# Editing a helical minibinder against an Enterobacterales peptidase

The binder covers a patch of an Enterobacterales peptidase made of short strands, loops and parts of helices. Aromatic and aliphatic side chains share this surface with charged groups and exposed backbone.

Target sequence, possibly a single domain of the protein: MHSLELHFINARQSLSAKQHEISTALQHTWQLANTHLDFNALDVVVKAGQFVLEGKGCLGYTPEPGLVYLTVDPQSQDLTQESLSRMFAHELHHAARWDGPGYGRTLGEALVSEGLAGHFSLDVCGGEPEPWETLESAMLSPFINRALEQWSQHWYDHNAWFFGSGDMPRWCGYSLGFALIAAYLRDHPNQNAARLSGEDASQFQAYLVRS

Starting binder, 70 residues: QDIELDKENVSKILRRINDPHVSMHAMIAYEKTSKDGRIPVSEFARHLNSILGMAGLEPLSVEEILDFLR

Predicted structure:
């Protein structure tokens, strides 16, 4: 198992009360995730901030190979071992993809990267799909043909697809990506999100219609 | 006084930047800090430039941000 290096931005002591709890959750999740996928060495920068997902108390960002930023709100009642573990496992899958095809730049690549990360987080941590992964298929089906048309587009409207705009519901892209990967896994029962971390998004495109 | 941005303004700015990770984090910052759906552009610029720095991208001036709306 390669090294995990945790870097707490704590000179002003904003994280001191939570640092042990956060460190324990991240190290435990790292150990669990490594039973599913052999991760390369990783640096994690943990900082206090308010810009977190409602209901989670934290938000991850994996901008490049070998690096994760994790913003935590130490005053949030939503910040728990479970929320930290689910968020970190999600980001760990993005980190694994950066050692292969990366997050990607097209709509199809974003759908696959987020869908795989969502499934990996469940595989590692257990529990239920996140609220952004469970939009009903009746809400998603109007957008399947539009997603196929935009699959290879570099200049797609990311905020519309993932946070909602006009006729597009909030979380559409997260839920569509999650359903897309679920459809793929039903056809490939010997596969999982960990084993698929290096696959190009093109391998999954045909399953958008079956989602 | 400081020009105020609504959600449509923020969405347009983020489309012009065209980076999924910047878009996600900046939209969350907008949602957490806006009042009655509006945020001063100088405040949004501070949040956006912090996010751009984490992404390894060059900061934008208030004028450059406002130019995305034109």
């Amino acid at each position: 198992m390669h090294s995990l290096e945790l870097h707490f931005i704590n000179a002003r002591q904003s994280l001191s009360a939570k640092q042990h709890e956060i460190s324990t959750a991240l190290q435990h999740t790292w150990q669990l995730a490594n039973t599913h996928l052999d991760f390369n060495a990783l640096d994690v920068v943990v900082k206090a901030g308010q810009f977190v997902l409602e209901g989670k108390g934290c938000l991850g960002y994996t901008p490049e190979p070998g690096l994760v930023y994790l913003t935590v709100d130490p005053q949030s009642q939503d910040l728990t071992q479970e929320s930290l573990s689910r968020m970190f496992a999600h980001e760990l899958h993005h980190a694994a993809r950066w050692d292969g095809p990366g997050y990607g730049r097209t709509l199809g690549e974003a759908l696959v990267s987020e869908g795989l990360a969502g499934h990996f987080s469940l595989d590692v941590c257990g529990g239920e799909p996140e609220p952004w992964e469970t939009l009903e298929s009746a809400m998603l089906s109007p957008f399947i043909n539009r997603a196929l048309e935009q699959w290879s587009q570099h200049w797609y409207d990311h905020n519309a697809w993932f946070f909602g705009s006009g006729d597009m519901p909030r979380w559409c892209g997260y839920s569509l990506g999650f359903a897309l990967i679920a459809a793929y896994l039903r056809d490939h029962p010997n596969q999982n999100a960990a084993r698929l971390s290096g696959e190009d998004a093109s391998q999954f495109q045909a399953y958008l219609v079956r989602s | 006084q400081d020009i105020e941005l609504d959600k449509e303004n923020v969405s347009k700015i983020l489309r012009r930047i065209n980076d999924p990770h910047v878009s996600m984090h900046a939209m969350i910052a907008y949602e957490k800090t806006s009042k009655d759906g509006r945020i001063p552009v100088s405040e949004f610029a501070r949040h956006l430039n912090s996010i751009l720095g984490m992404a390894g991208l060059e900061p934008l001036s208030v004028e450059e941000i406002l130019d995305f709306l034109r």

Every structure and binding outcome here comes from computation, with no experimental measurement behind it.

The binder's second helix runs past target F51, L59, Y61 and F163, its first helix lies near target D157, and its third reaches target F51 and Y61. Each round edits the working design, meaning the best so far. Edited positions always belong to the binder.

## Round 1: S11→G, R15→K, I28→M

In helix 1, S11 grazes target N159 and R15 forms a salt bridge with target D157. In helix 2, I28 rests on target F51 and L59.

The variant ranks worse and is dropped. G11 stays marginal, K15 touches D157 without the bridge, and M28 trades F51 for target V52, L53 and F163. Losing the bridge or the F51 contact could be responsible.

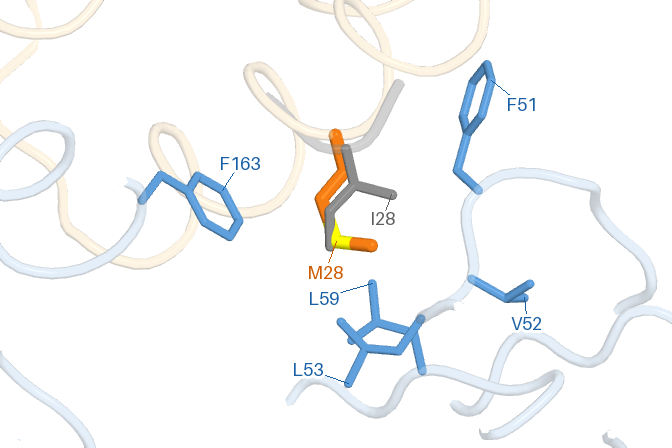
I28→M beside target F51, V52, L53, L59 and F163, with the old side chain gray, the new one orange and the target blue. These views use one predicted model apiece and draw its polar contacts as dashes; the text follows the consensus of the predictions, so the two can differ.

## Round 2: A29→Q, M54→H

A29 in helix 2 touches target F51, while M54 in helix 3 lies against target Y61 and Y69.

Predicted affinity falls sharply, so neither edit stays. Q29 still meets F51, but H54 leaves both tyrosines and only brushes target K47. Binder N18 and D19 also lose their bonds to target R105. Polar histidine may be a poor substitute for flexible, greasy methionine here.

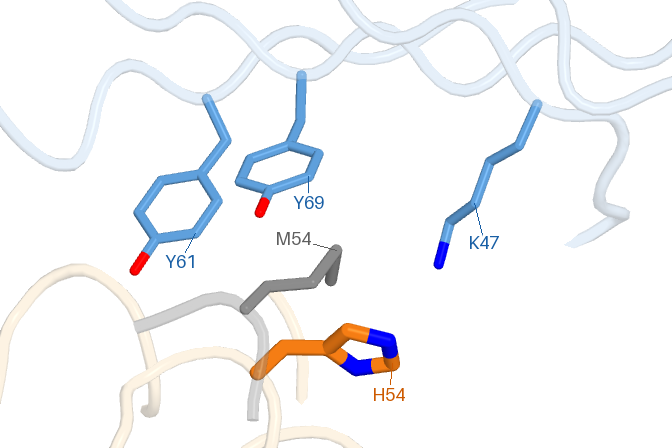
M54→H with target K47, Y61 and Y69.

## Round 3: R15→N, D19→A, P20→Q, M54→F

R15 pairs with target D157, and loop residue D19 with target R105. P20, early in helix 2, sits against target Y103 and H158, and M54 against the two tyrosines.

This set underperforms in silico and is discarded. N15 hydrogen-bonds to D157 and the H158 backbone, Q20 swaps Y103 for a hydrogen bond to target Y156, and F54 adds target V45 and K47. Both salt bridges disappear, which may outweigh those gains.

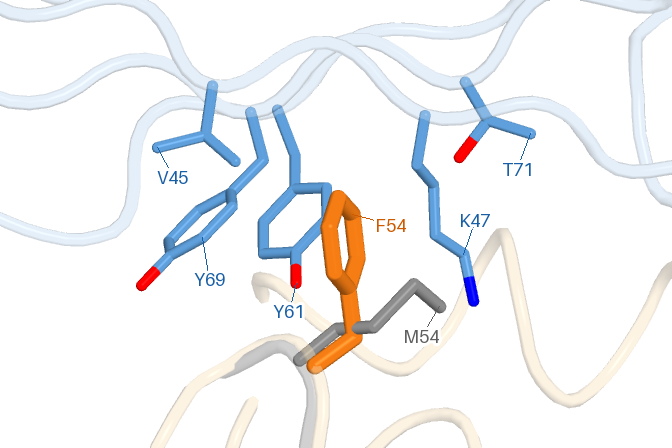
M54→F with target V45, K47, Y61, Y69 and T71, the old binder superimposed on the new pose.

## Round 4: R15→H, E31→D, K32→P, A55→D

R15 bridges to target D157 and E31 to target R170. K32 leans on target F51, and A55 skims target Y61.

The variant ranks far worse and is set aside. Its placement on the target is too uncertain to read contacts from. Proline could disrupt helix 2, since it cannot donate a backbone hydrogen bond, and both bridging residues get shorter.

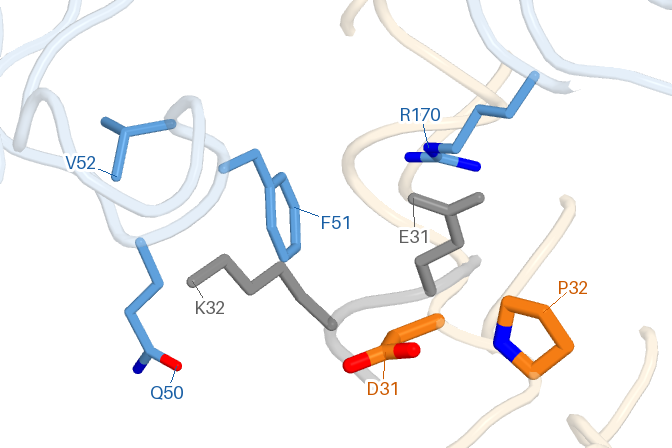
K32→P and E31→D with target Q50, F51, V52 and R170, the variant overlaid on the earlier design's pose.

## Round 5: H21→N, S23→G, A55→R

H21 contacts target Y61 and Y103. S23 only grazes target H158 and N159, as A55 does Y61.

Predicted binding is greatly reduced, leaving the starting binder in place. R55 reaches Y61 and target P63, but N21 loses Y103 and the bonds to target R105 vanish. Glycine may also loosen helix 2.

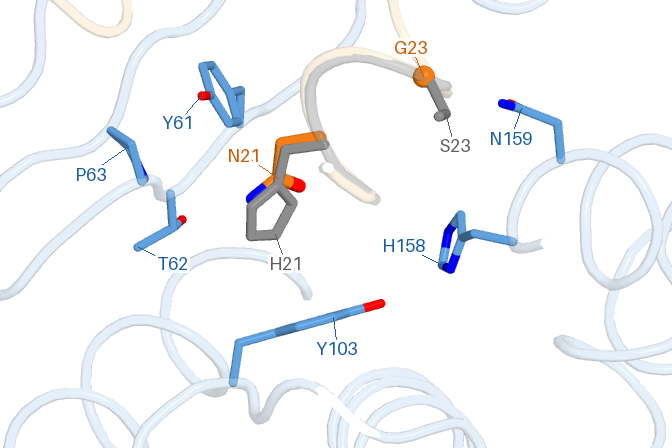
H21→N and S23→G near target Y61, T62, P63, Y103, H158 and N159.

## Round 6: H25→L

H25, in the middle of helix 2, lies against target L59 and Y61.

This single edit outperforms the start in silico and enters the working design. L25 has the same partners, and binder S23 now settles against target H158. Leucine probably suits this nonpolar patch because it has no polar atoms to bury, and it also favors a helix.

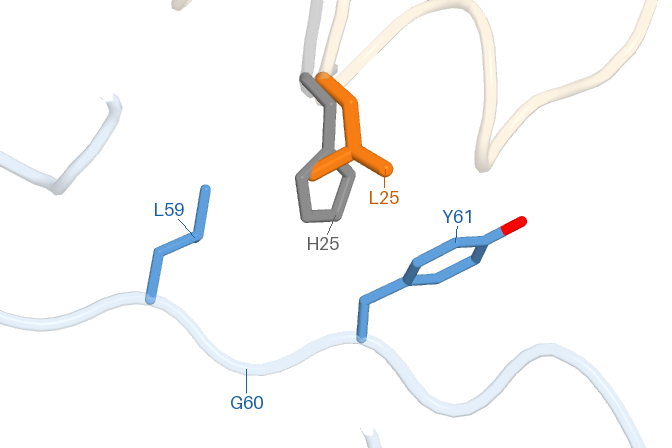
H25→L against target L59, G60 and Y61.

## Round 7: L14→A, N18→D, K32→L

L14 is at the fringe of target N159, and K32 touches target F51. Loop residue N18 rests on target W155 and hydrogen-bonds to target R105 and the H154 backbone.

The result ranks far worse, with no reliable docking arrangement, and is dropped. Aspartate lacks asparagine's side-chain donor, and alanine might weaken the binder's own packing, but both explanations are guesses.

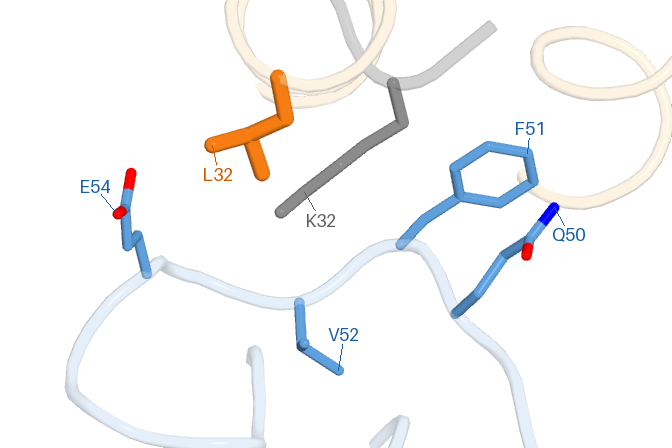
K32→L near target Q50, F51, V52 and E54.

## Round 8: S23→L, L25→M

S23 touches target H158, and L25 covers target L59 and Y61.

The pair is predicted to bind much worse and is not kept. L23 adds target N159, but M25 loses L59, and binder M27 and I28 lose target N159 and F163, respectively. Extra bulk at 23 may shift the helix, or methionine may fit less snugly than leucine.

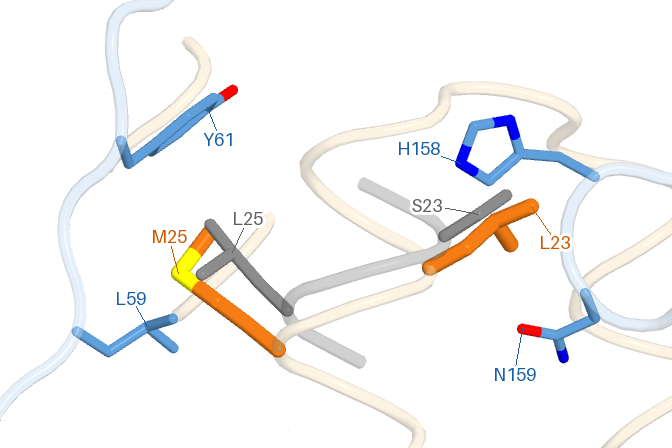
S23→L and L25→M with target L59, Y61, H158 and N159.

## Round 9: M24→K, K32→H

In helix 2, M24 lies against target L59 and F163, and K32 against target F51.

Predicted affinity rises, and both edits carry forward. K24 keeps methionine's partners while adding a salt bridge to target E91 and a hydrogen bond to the target G60 backbone. Lysine seems to fit because its carbon chain packs and its charged tip finds partners. H32 keeps F51 and bonds to the backbone of target Q50 and V52, so either edit could supply the gain.

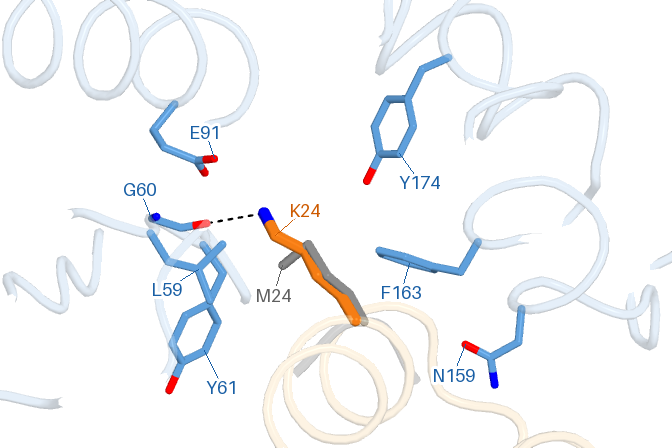
M24→K among target L59, G60, Y61, E91, N159, F163 and Y174.

## Round 10: E8→L, R15→Y, K24→E, I28→G

E8 hydrogen-bonds to target S165, R15 pairs with target D157, and K24 with target E91. I28 nestles among target F51, V52, L53, L59 and F163.

The variant ranks far worse and is discarded, with no dependable model of the complex. Plausibly, glutamate is repelled by E91 while glycine leaves a nonpolar hollow empty.

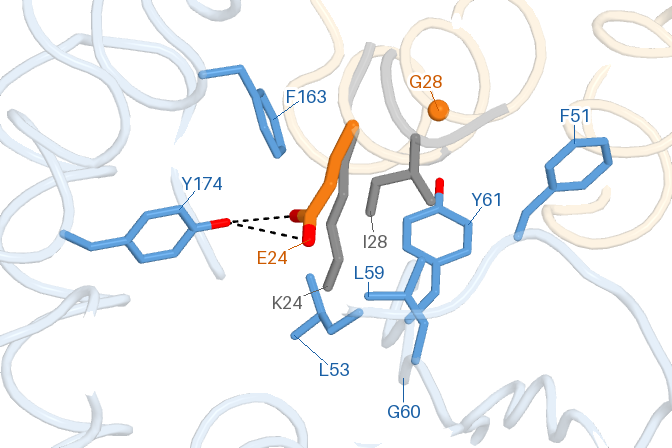
K24→E and I28→G with target F51, L53, L59, G60, Y61, F163 and Y174.

## Round 11: P20→L, K24→E, A29→E

P20 touches target Y103 and H158, K24 holds target E91 and G60, and A29 meets target F51.

Predicted binding drops steeply, so the working design stands. L20 and E29 retain the old partners. E24 loses E91, G60 and target L59, and although it hydrogen-bonds to H158, it sits near the negative charge of target E114. Charge reversal in acidic surroundings is the leading suspect.

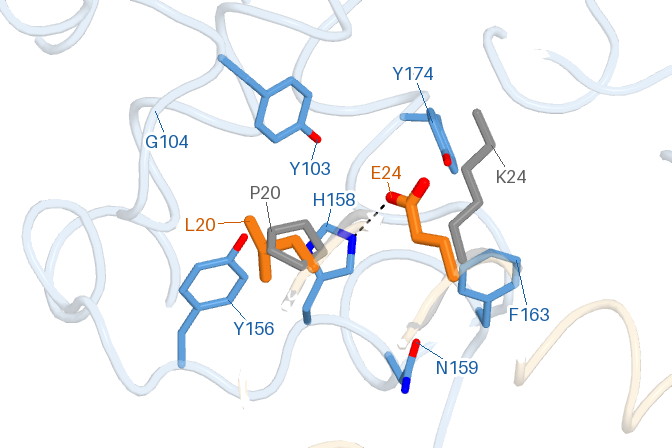
K24→E and P20→L near target Y103, Y156, H158, N159, F163 and Y174.

## Round 12: E4→L, S11→G, R15→K, T33→L

E4 has no consistent target partner, and S11 brushes target N159. R15 bridges to target D157, while T33 touches target F51.

Predicted binding is improved, and all four join the working design. L4 stays off the target, G11 remains marginal, K15 touches D157 without a bridge, and L33 lies on F51. Leucine may suit that ring better than threonine, though the contacts show no clear gain. The edits at 11 and 15 also appeared in round 1, which shifts suspicion there toward I28→M.

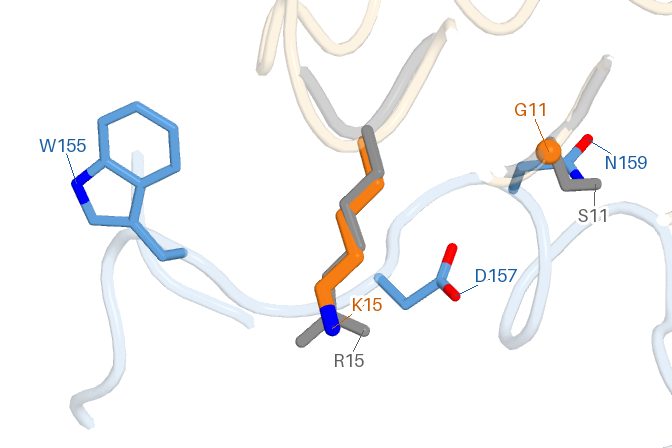
R15→K and S11→G beside target W155, D157 and N159.

## Round 13: K7→H

K7, in helix 1, hydrogen-bonds to the backbone of target F163 and G164.

Predicted binding is essentially unchanged, and lysine stays. H7 scarcely reaches either residue, while binder L14 gains contact with target N159. Those hydrogen bonds appear dispensable, perhaps because water serves exposed backbone about as well.

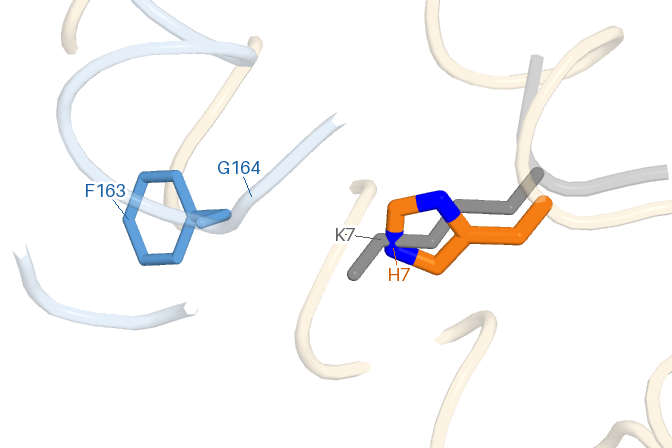
K7→H next to target F163 and G164.

## Round 14: I3→V, L25→H, H47→Y

I3 makes no lasting target contact. L25 covers target L59 and Y61, and H47 in helix 3 touches target F51.

This combination badly underperforms in silico and is dropped. V3 remains off the target, H25 and Y47 keep the old partners, and binder H21 loses target P63. Undoing the leucine from round 6 is a likely contributor.

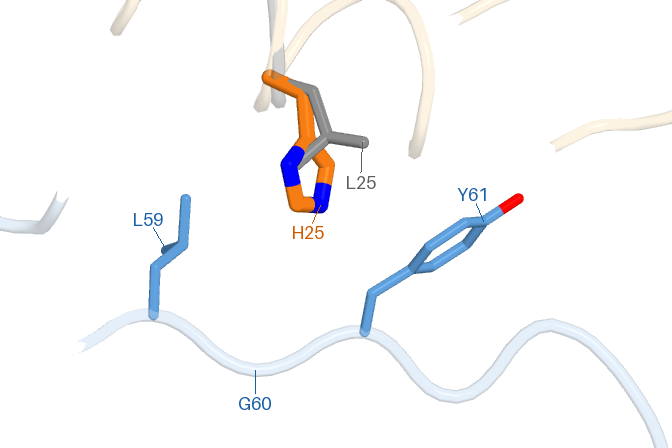
L25→H with target L59, G60 and Y61.

## Round 15: L25→A

Only L25, the side chain over target L59 and Y61, changes.

Predicted affinity falls a long way, so leucine remains. A25 loses Y61 and hardly reaches L59. Since alanine is also nonpolar and helix-friendly, the position apparently needs enough bulk to span both residues.

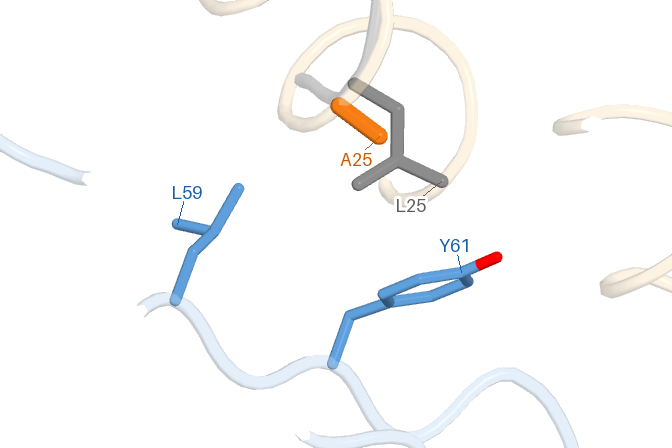
L25→A opposite target L59 and Y61.

## Round 16: K7→F, I28→V, S34→K

K7 bonds to the backbone of target F163 and G164, and I28 contacts target F51, V52, L53 and L59. S34, in a loop, has no stable target partner.

The variant ranks better and becomes the working design. F7 lies against target G164 and S165, V28 gives up only L53, and K34 stays clear. Binder S23 gains target N159 and F163, while binder E31 loses its bridge to target R170. The ring's packing or a closer-seated helix could explain the gain.

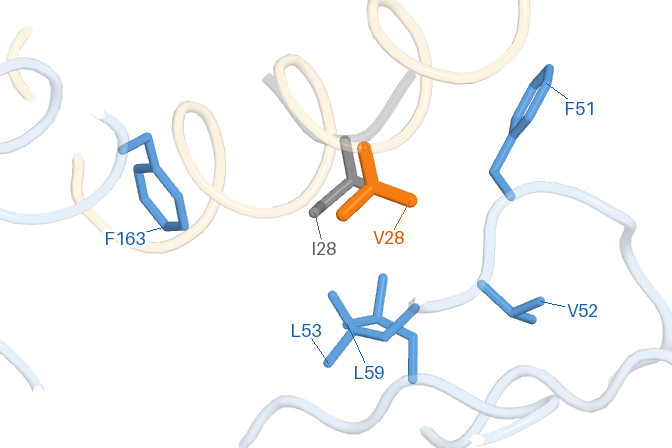
I28→V among target F51, V52, L53, L59 and F163.

## Round 17: E8→P, P20→L, L33→E

E8 now has no regular target contact. P20 meets target Y103 and H158, and L33 meets target F51.

The set is predicted to bind far worse and is discarded. Each position keeps its contact pattern, but binder K15 loses target D157 and binder S23 loses target N159 and F163. Proline may distort helix 1, and glutamate is probably a poor neighbor for F51.

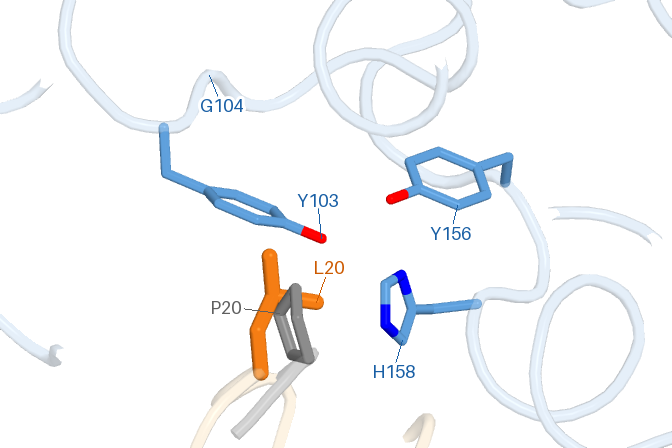
P20→L beside target Y103, G104, Y156 and H158.

## Round 18: G11→Y, S23→Q

G11 just grazes target N159, and S23 fits against target N159 and F163.

Predicted binding is much reduced, and neither edit is kept. Y11 hydrogen-bonds to target D157 and touches its neighbors, while Q23 bonds to the N159 backbone. However, binder F7 loses target G164, and binder L14 and M27 lose N159. The larger side chains may prop the binder away from this loop.

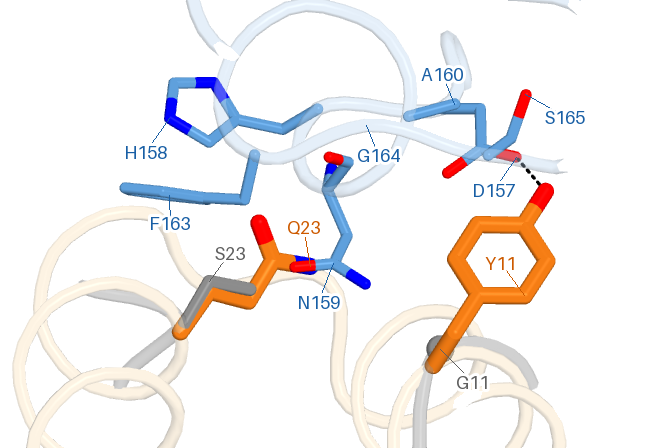
G11→Y and S23→Q with target D157, H158, N159, A160, F163, G164 and S165.

## The resulting design

The best design is the one from round 16. It ranks far better than the start and has a confidently modelled interface. It carries E4→L, K7→F, S11→G, R15→K, M24→K, H25→L, I28→V, K32→H, T33→L and S34→K.

Final sequence: QDILLDFENVGKILKRINDPHVSKLAMVAYEHLKKDGRIPVSEFARHLNSILGMAGLEPLSVEEILDFLR

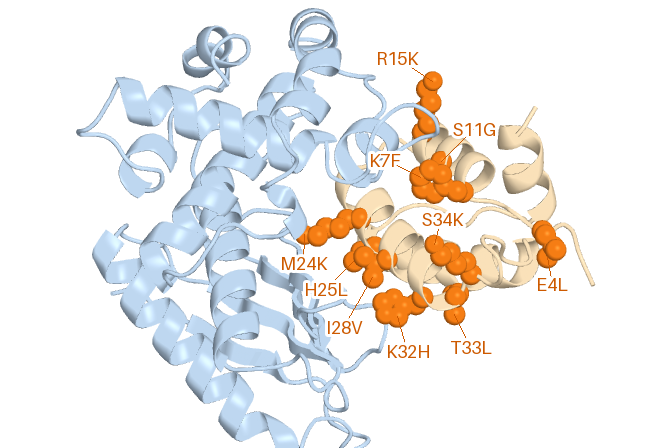
The whole final complex, with the target pale blue, the binder pale orange and side chains that differ from the start as orange spheres.

## What this target wants

The predictions favor a largely nonpolar face on binder helix 2. The firmest evidence is for leucine at 25, spanning target L59 and Y61, where histidine and alanine each rank lower as single changes.

The other preferences are inferred from grouped edits. Position 24 favors a long, positive side chain that passes target L59 and F163 to reach E91. Target F51 is well served by valine or isoleucine at 28, alanine at 29, histidine at 32 and leucine at 33. Around these, the best design keeps binder P20 on target Y103 and H158, H21 and M54 on target Y61, and M27 on target F163.

The predictions argue against an acid at 24, bulk at 11 or 23, and proline within a helix. They also give little reason to preserve every polar contact, since the best design does without the original salt bridges from binder positions 15, 19 and 31.